Fitting an antibody to a FeoA family protein

The site on this FeoA family protein, from an unclassified Hydrogenobaculum, poses a mixed chemical problem. Isoleucine, valine, proline and tyrosine offer nonpolar surface, but they lie among flexible basic side chains and glycines that leave the backbone exposed. A binder has to cover the greasy parts without stranding the polar groups beside them.

Target sequence: MRLVEATQDKELKIKGYVVKGHNENPGWKRKLISMGIVPGVSVKILRKDDRNMILKVYNSRISICNCLADKVEVE

Starting antibody Fv: VH: EVQLVQSGAEVKKPGESLKISCRGSGYIYEHDSTGWVRQMPGKGLEWMGIIYIDYGVTRYSPSFQGQVTISADKSINTAYLQWSSLKASDTAMYYCARQSAKFYYYPNVYDYWGQGTLVTVSS VL: DIQMTQSPSSLSASVGDRVTITCRASQSVSNKLNWYQQKPGKTPKLLIYAASSLQSGVPSRFSGSGSGTDFTLTISSLQPEDFATYYCQQSFNPLGLSFGQGTKVEIK

In silico complex, binder last:
Amino acid sequence: MRLVEATQDKELKIKGYVVKGHNENPGWKRKLISMGIVPGVSVKILRKDDRNMILKVYNSRISICNCLADKVEVE
Amino acid sequence: EVQLVQSGAEVKKPGESLKISCRGSGYIYEHDSTGWVRQMPGKGLEWMGIIYIDYGVTRYSPSFQGQVTISADKSINTAYLQWSSLKASDTAMYYCARQSAKFYYYPNVYDYWGQGTLVTVSS
Amino acid sequence: DIQMTQSPSSLSASVGDRVTITCRASQSVSNKLNWYQQKPGKTPKLLIYAASSLQSGVPSRFSGSGSGTDFTLTISSLQPEDFATYYCQQSFNPLGLSFGQGTKVEIK
Repeated sequence: MRLVEATQDKELKIKGYVVKGHNENPGWKRKLISMGIVPGVSVKILRKDDRNMILKVYNSRISICNCLADKVEVE
Repeated sequence: EVQLVQSGAEVKKPGESLKISCRGSGYIYEHDSTGWVRQMPGKGLEWMGIIYIDYGVTRYSPSFQGQVTISADKSINTAYLQWSSLKASDTAMYYCARQSAKFYYYPNVYDYWGQGTLVTVSS
Repeated sequence: DIQMTQSPSSLSASVGDRVTITCRASQSVSNKLNWYQQKPGKTPKLLIYAASSLQSGVPSRFSGSGSGTDFTLTISSLQPEDFATYYCQQSFNPLGLSFGQGTKVEIK
């Protein structure tokens, strides 16, 4: 399931990233990792709208666009 | 089998620079972090910082921010810990640590540790 | 910054004793709490992960419990090879770890 499709206020676990084409380490992936959005980490969607969401990652609130959330797999 | 091999013990004087290494072998989990841990003589374990070698993402403990540099060479699966100017208070054992792929859903569970690098800084 | 506080800082015990070590986090870490053993002059060794899961090859006399802020490591019947220092470590922060200060278990 993609993070962008996930239910608000549910504890989610990051599975990995959706990478297209030949570039295995795109700049958006590095950005996600630098925010603490890495495989095995638990996150929660606190708020989302048509364009953006606010994630809780450990004790931080992080804003990401839905375009970036569509690149993240969760369970 | 996975192994972490650290560079050998160092004896240094205050003000000298130093770069120690931690080379991994036998694992391919590209999402692993490498942690650096200090243990001062007779003291406990202190987390210094973390690097995701494959992504070049580095973070420091607030206590070590600006005190050391963590870096990596992905091509040889090696992480580094570096001082530009050593102090006597930097005398300690330094460990690197990583997790195996079996902890895919449990980030930063360190089941592999390097043997440690003893750094002695004395006048 | 998540602070981890262990109790006691040291203890003396005899072979066969039940030993209990506690770890308290300054804020909830869910079940993201790991336990390590370090013998004198040796590298740390993982014992317990995810609060209560036993690492492969670790004797069943070791167990972990707790969630949130309060965690316990128990050794049901202390053996000669168990005299060591034990550390808890939170892995709730994906970009930052914290260790407890350690609990030294000594021969009585």

Every structure and binding effect here is computed rather than measured. Numbering is sequential along each chain, not by an antibody scheme.

At the start, heavy-chain CDR-H2 lies against the target helix carrying K29, R30, I33 and S34. CDR-H1 and CDR-H3 meet target K15, Y17, P39 and G40, while light-chain CDR-L3 reaches from target G36 to Y58. Each trial mutates the parent sequence, meaning the best design so far, and is compared with it.

1. Heavy-chain Y52F + D54E + Y105H changes a tyrosine resting on target I33 and V38, an aspartate grazing N25, and a tyrosine against K15. Predicted affinity falls. The variant has no reliable pose, so contacts cannot show which mutation is responsible.

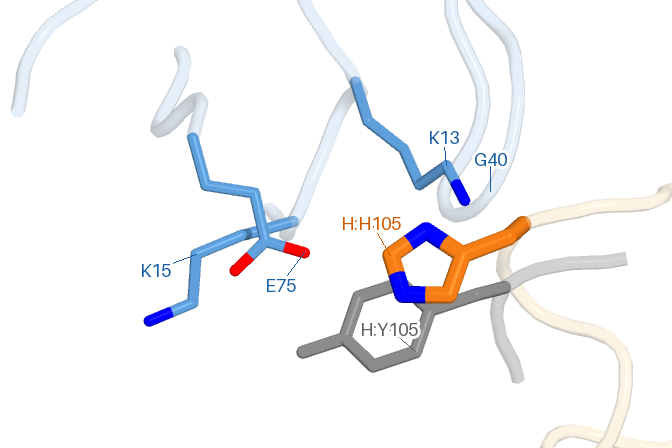
Heavy-chain Y105H overlaid on the parent pose, with the old side chain gray, the new one orange, and target K13, K15, G40 and E75 blue. Each close-up shows one of several predicted models, with close polar atoms joined by dashes; the text counts only contacts that most of the models share.

2. In heavy-chain H31F + S33P + Y105S, the histidine touches target Y17 and P39, the serine has no lasting partner, and the tyrosine meets K15. This variant is predicted to bind more weakly, and its placement is uncertain. Proline might distort CDR-H1, but its effect is not isolated.

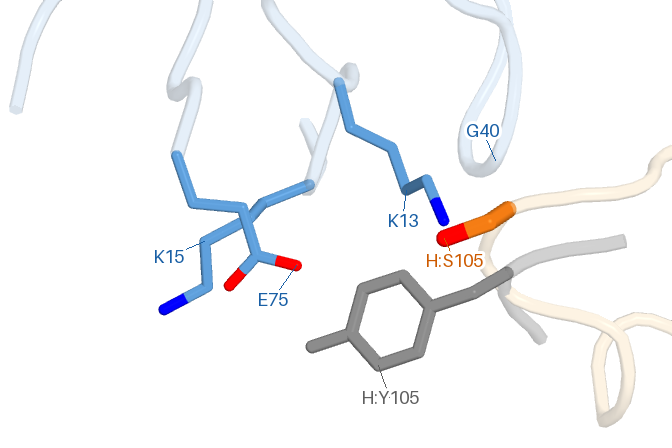
Heavy-chain Y105S overlaid on the parent pose, near target K13, K15, G40 and E75.

3. Heavy-chain Y105R + light-chain L95V alters the residues against target K15 and G36, respectively. Computed binding goes down, with no dependable pose. Arginine could be repelled by nearby target lysines, or valine could be too short to replace leucine.

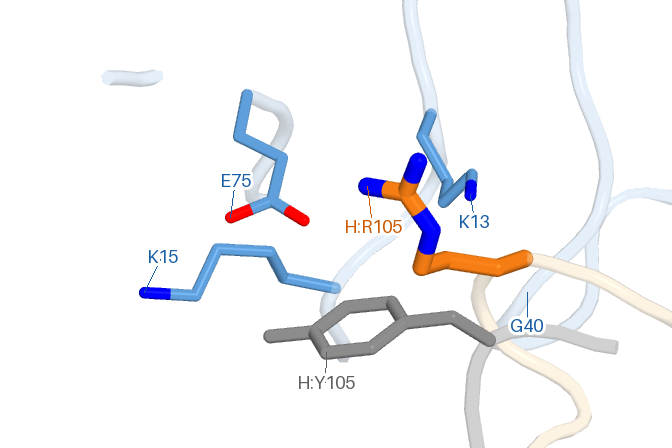
Heavy-chain Y105R superimposed on the parent pose, near target K13, K15, G40 and E75.

4. Heavy-chain Y105N alone removes the ring lying against target K15. Predicted affinity is about the same, and the parent sequence stays. Asparagine only brushes target K13, G40 and E75; heavy-chain Y104 loses its contacts with target K15 and P39, and heavy-chain Y55 its hydrogen bond to K29. The ring seems dispensable, so the earlier losses may reflect the particular replacements or their companion mutations.

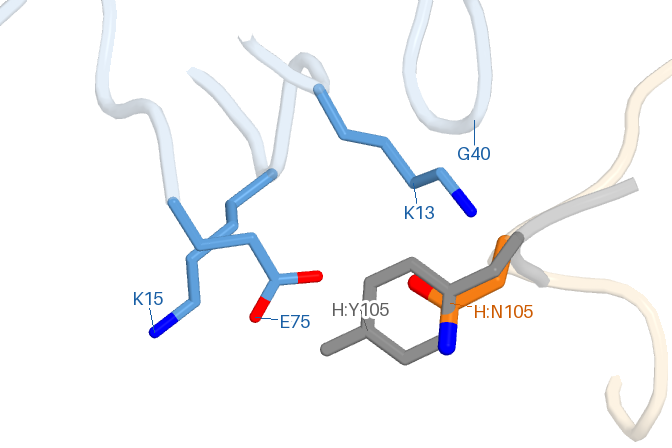
Heavy-chain Y105N beside target K13, K15, G40 and E75.

5. Heavy-chain Y105G + light-chain L95F removes the side chain on target K15 and enlarges the one on G36. The pair underperforms in silico and cannot be placed reliably. A looser CDR-H3 or crowding at target G36 could be responsible.

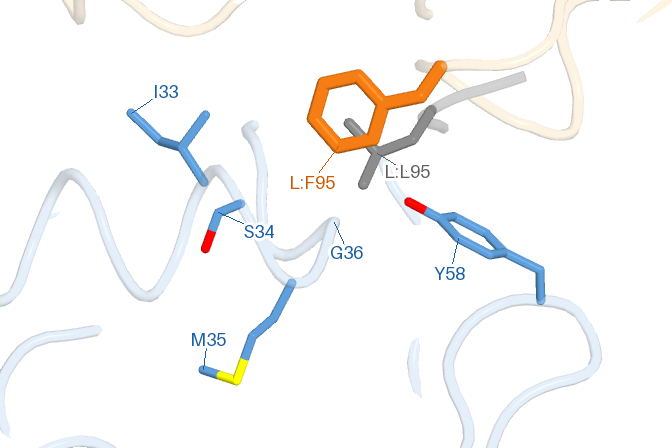
Light-chain L95F with target I33, S34, M35, G36 and Y58.

6. Heavy-chain H31F + light-chain F92Y exchanges rings in CDR-H1, against target Y17 and P39, and in CDR-L3, against Y58. The variant is predicted to bind more tightly and becomes the parent sequence. Both rings keep their partners. Light-chain K32 gains a hydrogen bond to the target G40 backbone, while heavy-chain Y55 loses its contact with N25 and hydrogen bond to K29. Phenylalanine may suit its nonpolar neighbours better than histidine, though either mutation could supply the gain.

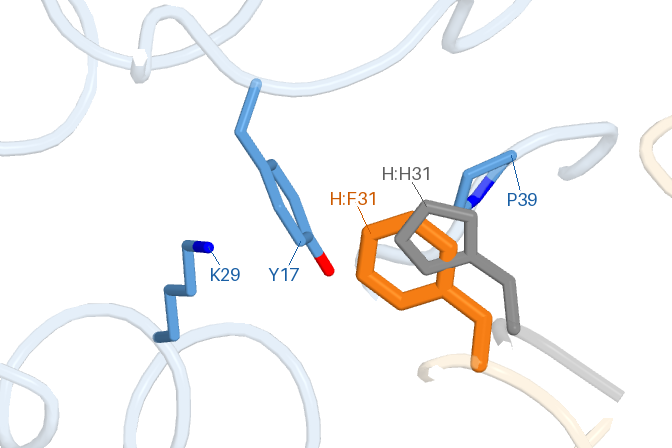
Heavy-chain H31F among target Y17, K29 and P39.

7. Heavy-chain Y55R + R59Y changes CDR-H2, where the tyrosine lies across target K29, R30 and I33, and the arginine hydrogen-bonds to the S34 backbone. Predicted affinity falls sharply. No trustworthy pose emerges, but the new arginine would probably face positive charges, and the new tyrosine may not reproduce the backbone bond.

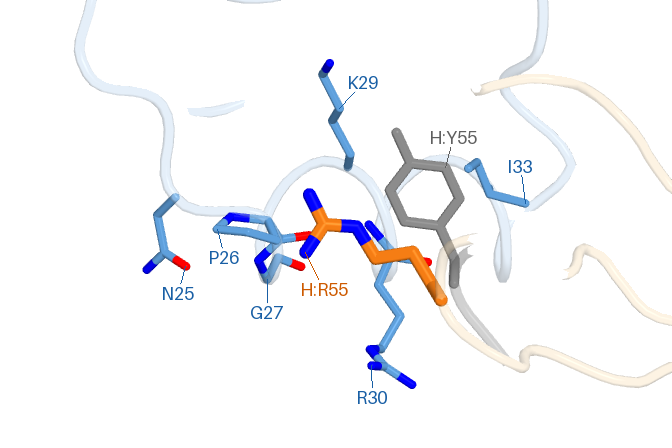
Heavy-chain Y55R overlaid on the parent pose, near target N25, K29, R30 and I33.

8. Light-chain N93M replaces a CDR-L3 asparagine that sits against target Y58. It is predicted to bind far worse, leaving no credible pose. Since this mutation stands alone, the position evidently matters; perhaps the short amide shapes the loop or fits where methionine cannot.

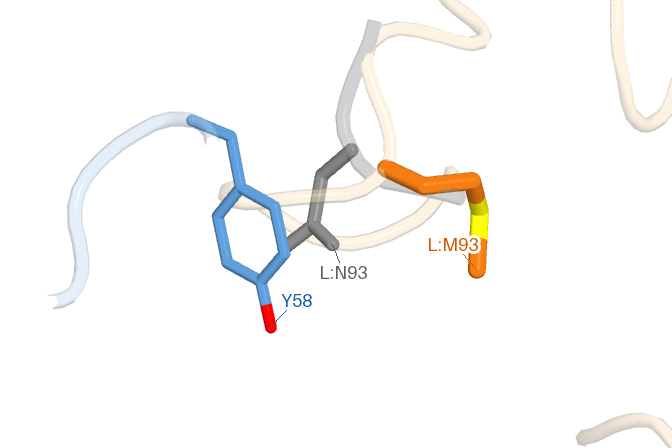
Light-chain N93M superimposed on the parent pose beside target Y58.

9. Light-chain Y92F + N93K restores the original phenylalanine and lengthens its neighbour, at positions that both touch target Y58. Computed binding goes down, and the geometry is unresolved. This fits a preference for asparagine, although the lost tyrosine hydroxyl may also contribute.

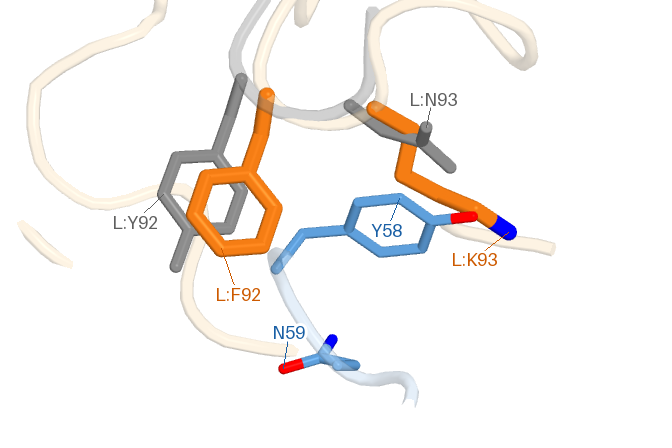
Light-chain Y92F + N93K beside target Y58 and N59.

10. Light-chain N93Y puts a ring in place of the asparagine against target Y58. The variant is predicted to bind much more weakly and has no settled placement. Methionine, lysine and tyrosine differ chemically but are all larger than asparagine, suggesting limited room or a structural role for the amide.

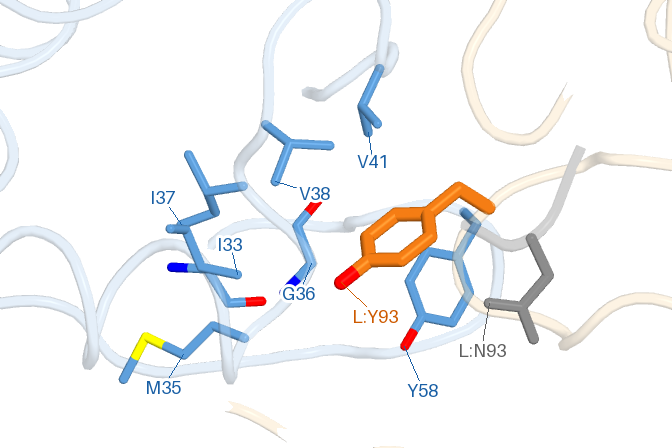
Light-chain N93Y overlaid on the parent pose, with target I33, G36, V38, V41 and Y58.

11. Heavy-chain Y105T + light-chain L95N replaces a tyrosine now touching target K13 and K15, and a leucine covering S34 and G36. Predicted affinity falls, without a reliable pose. Because the tyrosine was replaceable in trial 4, losing leucine's nonpolar cover is a plausible but unproven cause.

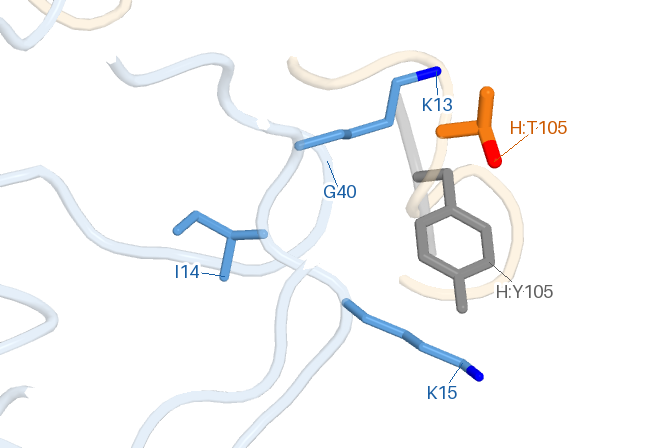
Heavy-chain Y105T near target K13, I14, K15 and G40.

12. Heavy-chain Y55H + heavy-chain G56S + light-chain L95I changes the ring on target K29, R30 and I33, a glycine now without a lasting contact, and the leucine on S34 and G36. The combination underperforms badly in silico. With no dependable structure, a smaller ring, a strained turn and altered branching all remain possible causes.

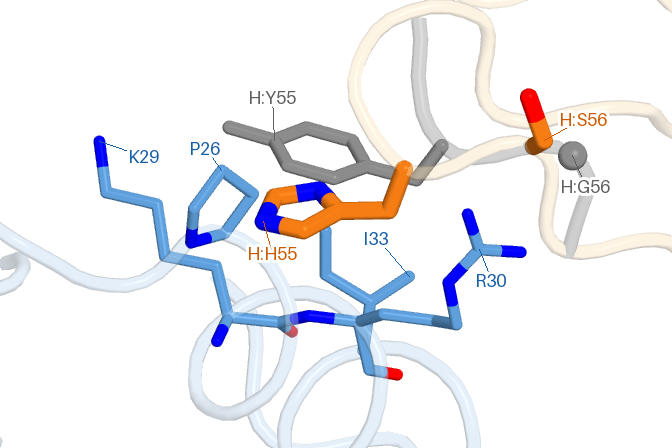
Heavy-chain Y55H + G56S overlaid on the parent pose, near target P26, K29, R30 and I33.

13. Heavy-chain V57A + Y104K trims the valine against target I33 and S34 and replaces the ring on P39. Computed binding goes down steeply, and the pose is uncertain. Reduced cover of the helix is a reasonable explanation, but it cannot be separated from the effect of lysine.

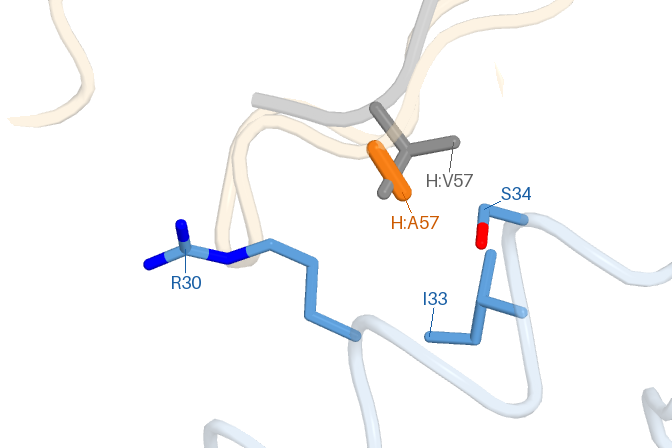
Heavy-chain V57A beside target R30, I33 and S34.

14. Heavy-chain D54N + Q99N + Y104R changes CDR-H2 and CDR-H3 residues that lack persistent target contacts, plus the tyrosine on target P39. Predicted affinity rises greatly, and all three mutations enter the parent sequence. Neither asparagine finds a stable partner, arginine only skims target P39 and G40, and heavy-chain Y52 loses contact with V38. The contacts do not explain the gain; an effect on loop conformation is possible.

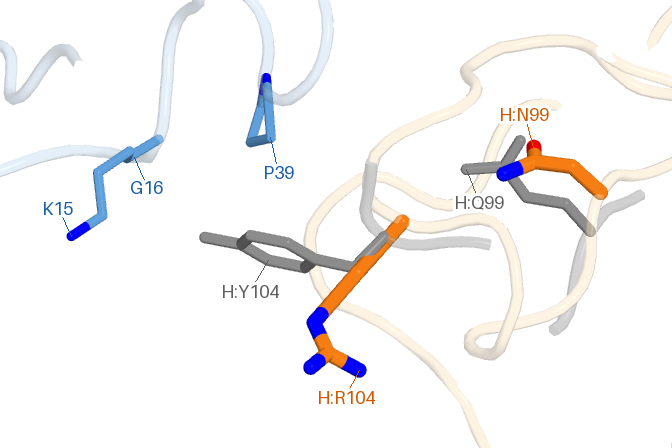
Heavy-chain Y104R + Q99N with target K15, G16 and P39.

15. Heavy-chain Y29G + light-chain P94Y removes a ring grazing target P39 and replaces a proline against G36, V41 and Y58. Computed binding is essentially unchanged, so neither is kept. The new tyrosine hydrogen-bonds to the target M35 and G36 backbone and touches target G36, V41 and V57. Meanwhile, light-chain K32 and Y92 lose their bonds to the target backbone at G40 and Y58, so gains and losses may cancel.

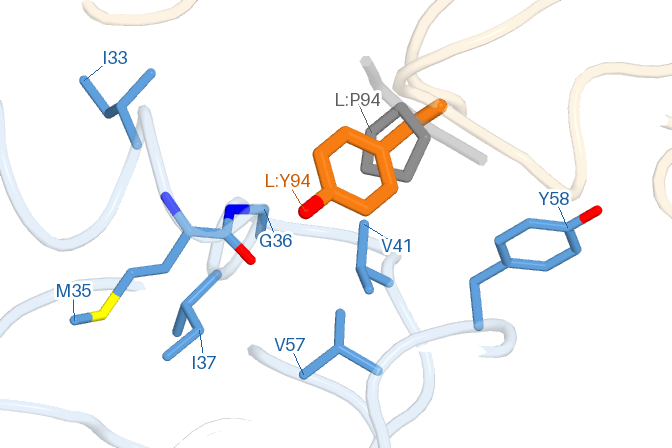
Light-chain P94Y among target M35, G36, V41, V57 and Y58.

16. Heavy-chain Y55W + R59I enlarges the ring on target K29, R30 and I33 and removes the arginine bonded to the S34 backbone. The pair is predicted to bind worse. Tryptophan contacts target N25, K29 and I33 and keeps the backbone hydrogen bond to R30, whereas isoleucine hardly reaches I33. The missing S34 bond may be the cost, along with a lost bond from light-chain Y92 to the target Y58 backbone.

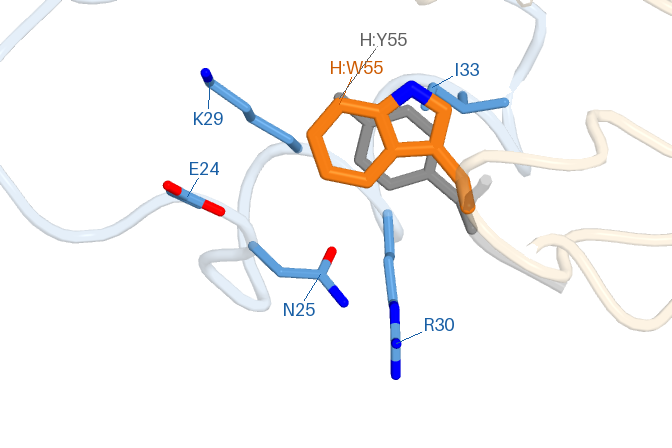
Heavy-chain Y55W with target E24, N25, K29, R30 and I33.

17. Heavy-chain N108G removes a CDR-H3 side chain that makes no sustained target contact. The variant outperforms the parent sequence in silico and replaces it. Glycine has no steady partner either; heavy-chain Y52 regains target V38, while light-chain P94 loses target G36. The benefit is probably indirect, perhaps because glycine allows the loop a more relaxed conformation.

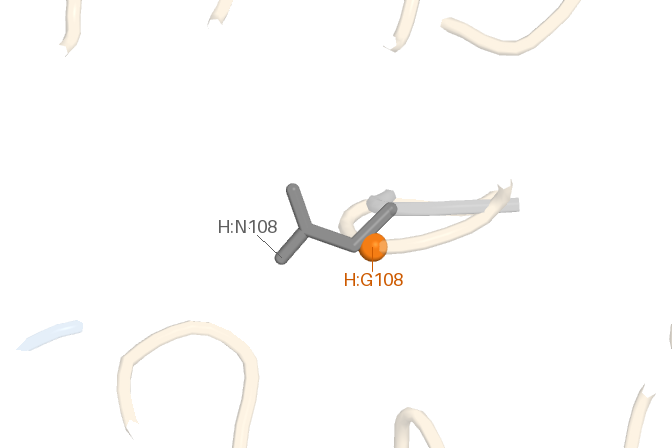
Heavy-chain N108G, with no target residue close enough to draw.

The best design comes from trial 17 and carries heavy-chain H31F + D54N + Q99N + Y104R + N108G with light-chain F92Y. It is predicted to bind far more tightly than the start, with a confidently modelled interface.

Final sequence: VH: EVQLVQSGAEVKKPGESLKISCRGSGYIYEFDSTGWVRQMPGKGLEWMGIIYINYGVTRYSPSFQGQVTISADKSINTAYLQWSSLKASDTAMYYCARNSAKFRYYPGVYDYWGQGTLVTVSS VL: DIQMTQSPSSLSASVGDRVTITCRASQSVSNKLNWYQQKPGKTPKLLIYAASSLQSGVPSRFSGSGSGTDFTLTISSLQPEDFATYYCQQSYNPLGLSFGQGTKVEIK

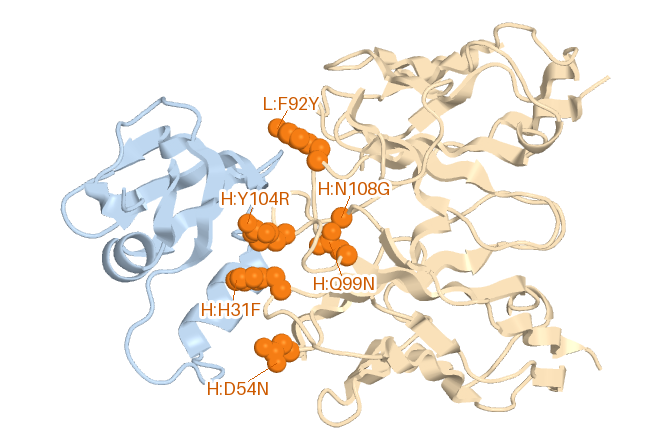
The final complex, with the target pale blue, the binder pale orange, and side chains that differ from the start as orange spheres.

The predictions favor aromatic and aliphatic cover over the target helix and adjoining loop: heavy-chain F31 on target Y17, I33 and P39, heavy-chain Y52 on I33 and V38, and heavy-chain Y55 and V57 along the helix. Around target Y58 they favor light-chain Y92 and a compact N93, with light-chain L95 over target G36. Polar side chains complete the fit: heavy-chain E30 forms a salt bridge with target K29, while heavy-chain R59 and light-chain K32 bond to the target backbone at S34 and G40.

Away from the firm contacts, the predictions favor heavy-chain G108, and heavy-chain N54, N99 and R104 as a set. Heavy-chain 105 tolerates asparagine, and light-chain 94 tolerates tyrosine in the pairing tried. The clearest thing to avoid is a larger side chain at light-chain 93. Replacing heavy-chain Y55, V57 or R59, or light-chain L95, also accompanies weaker predicted binding, though that evidence comes only from combined mutations.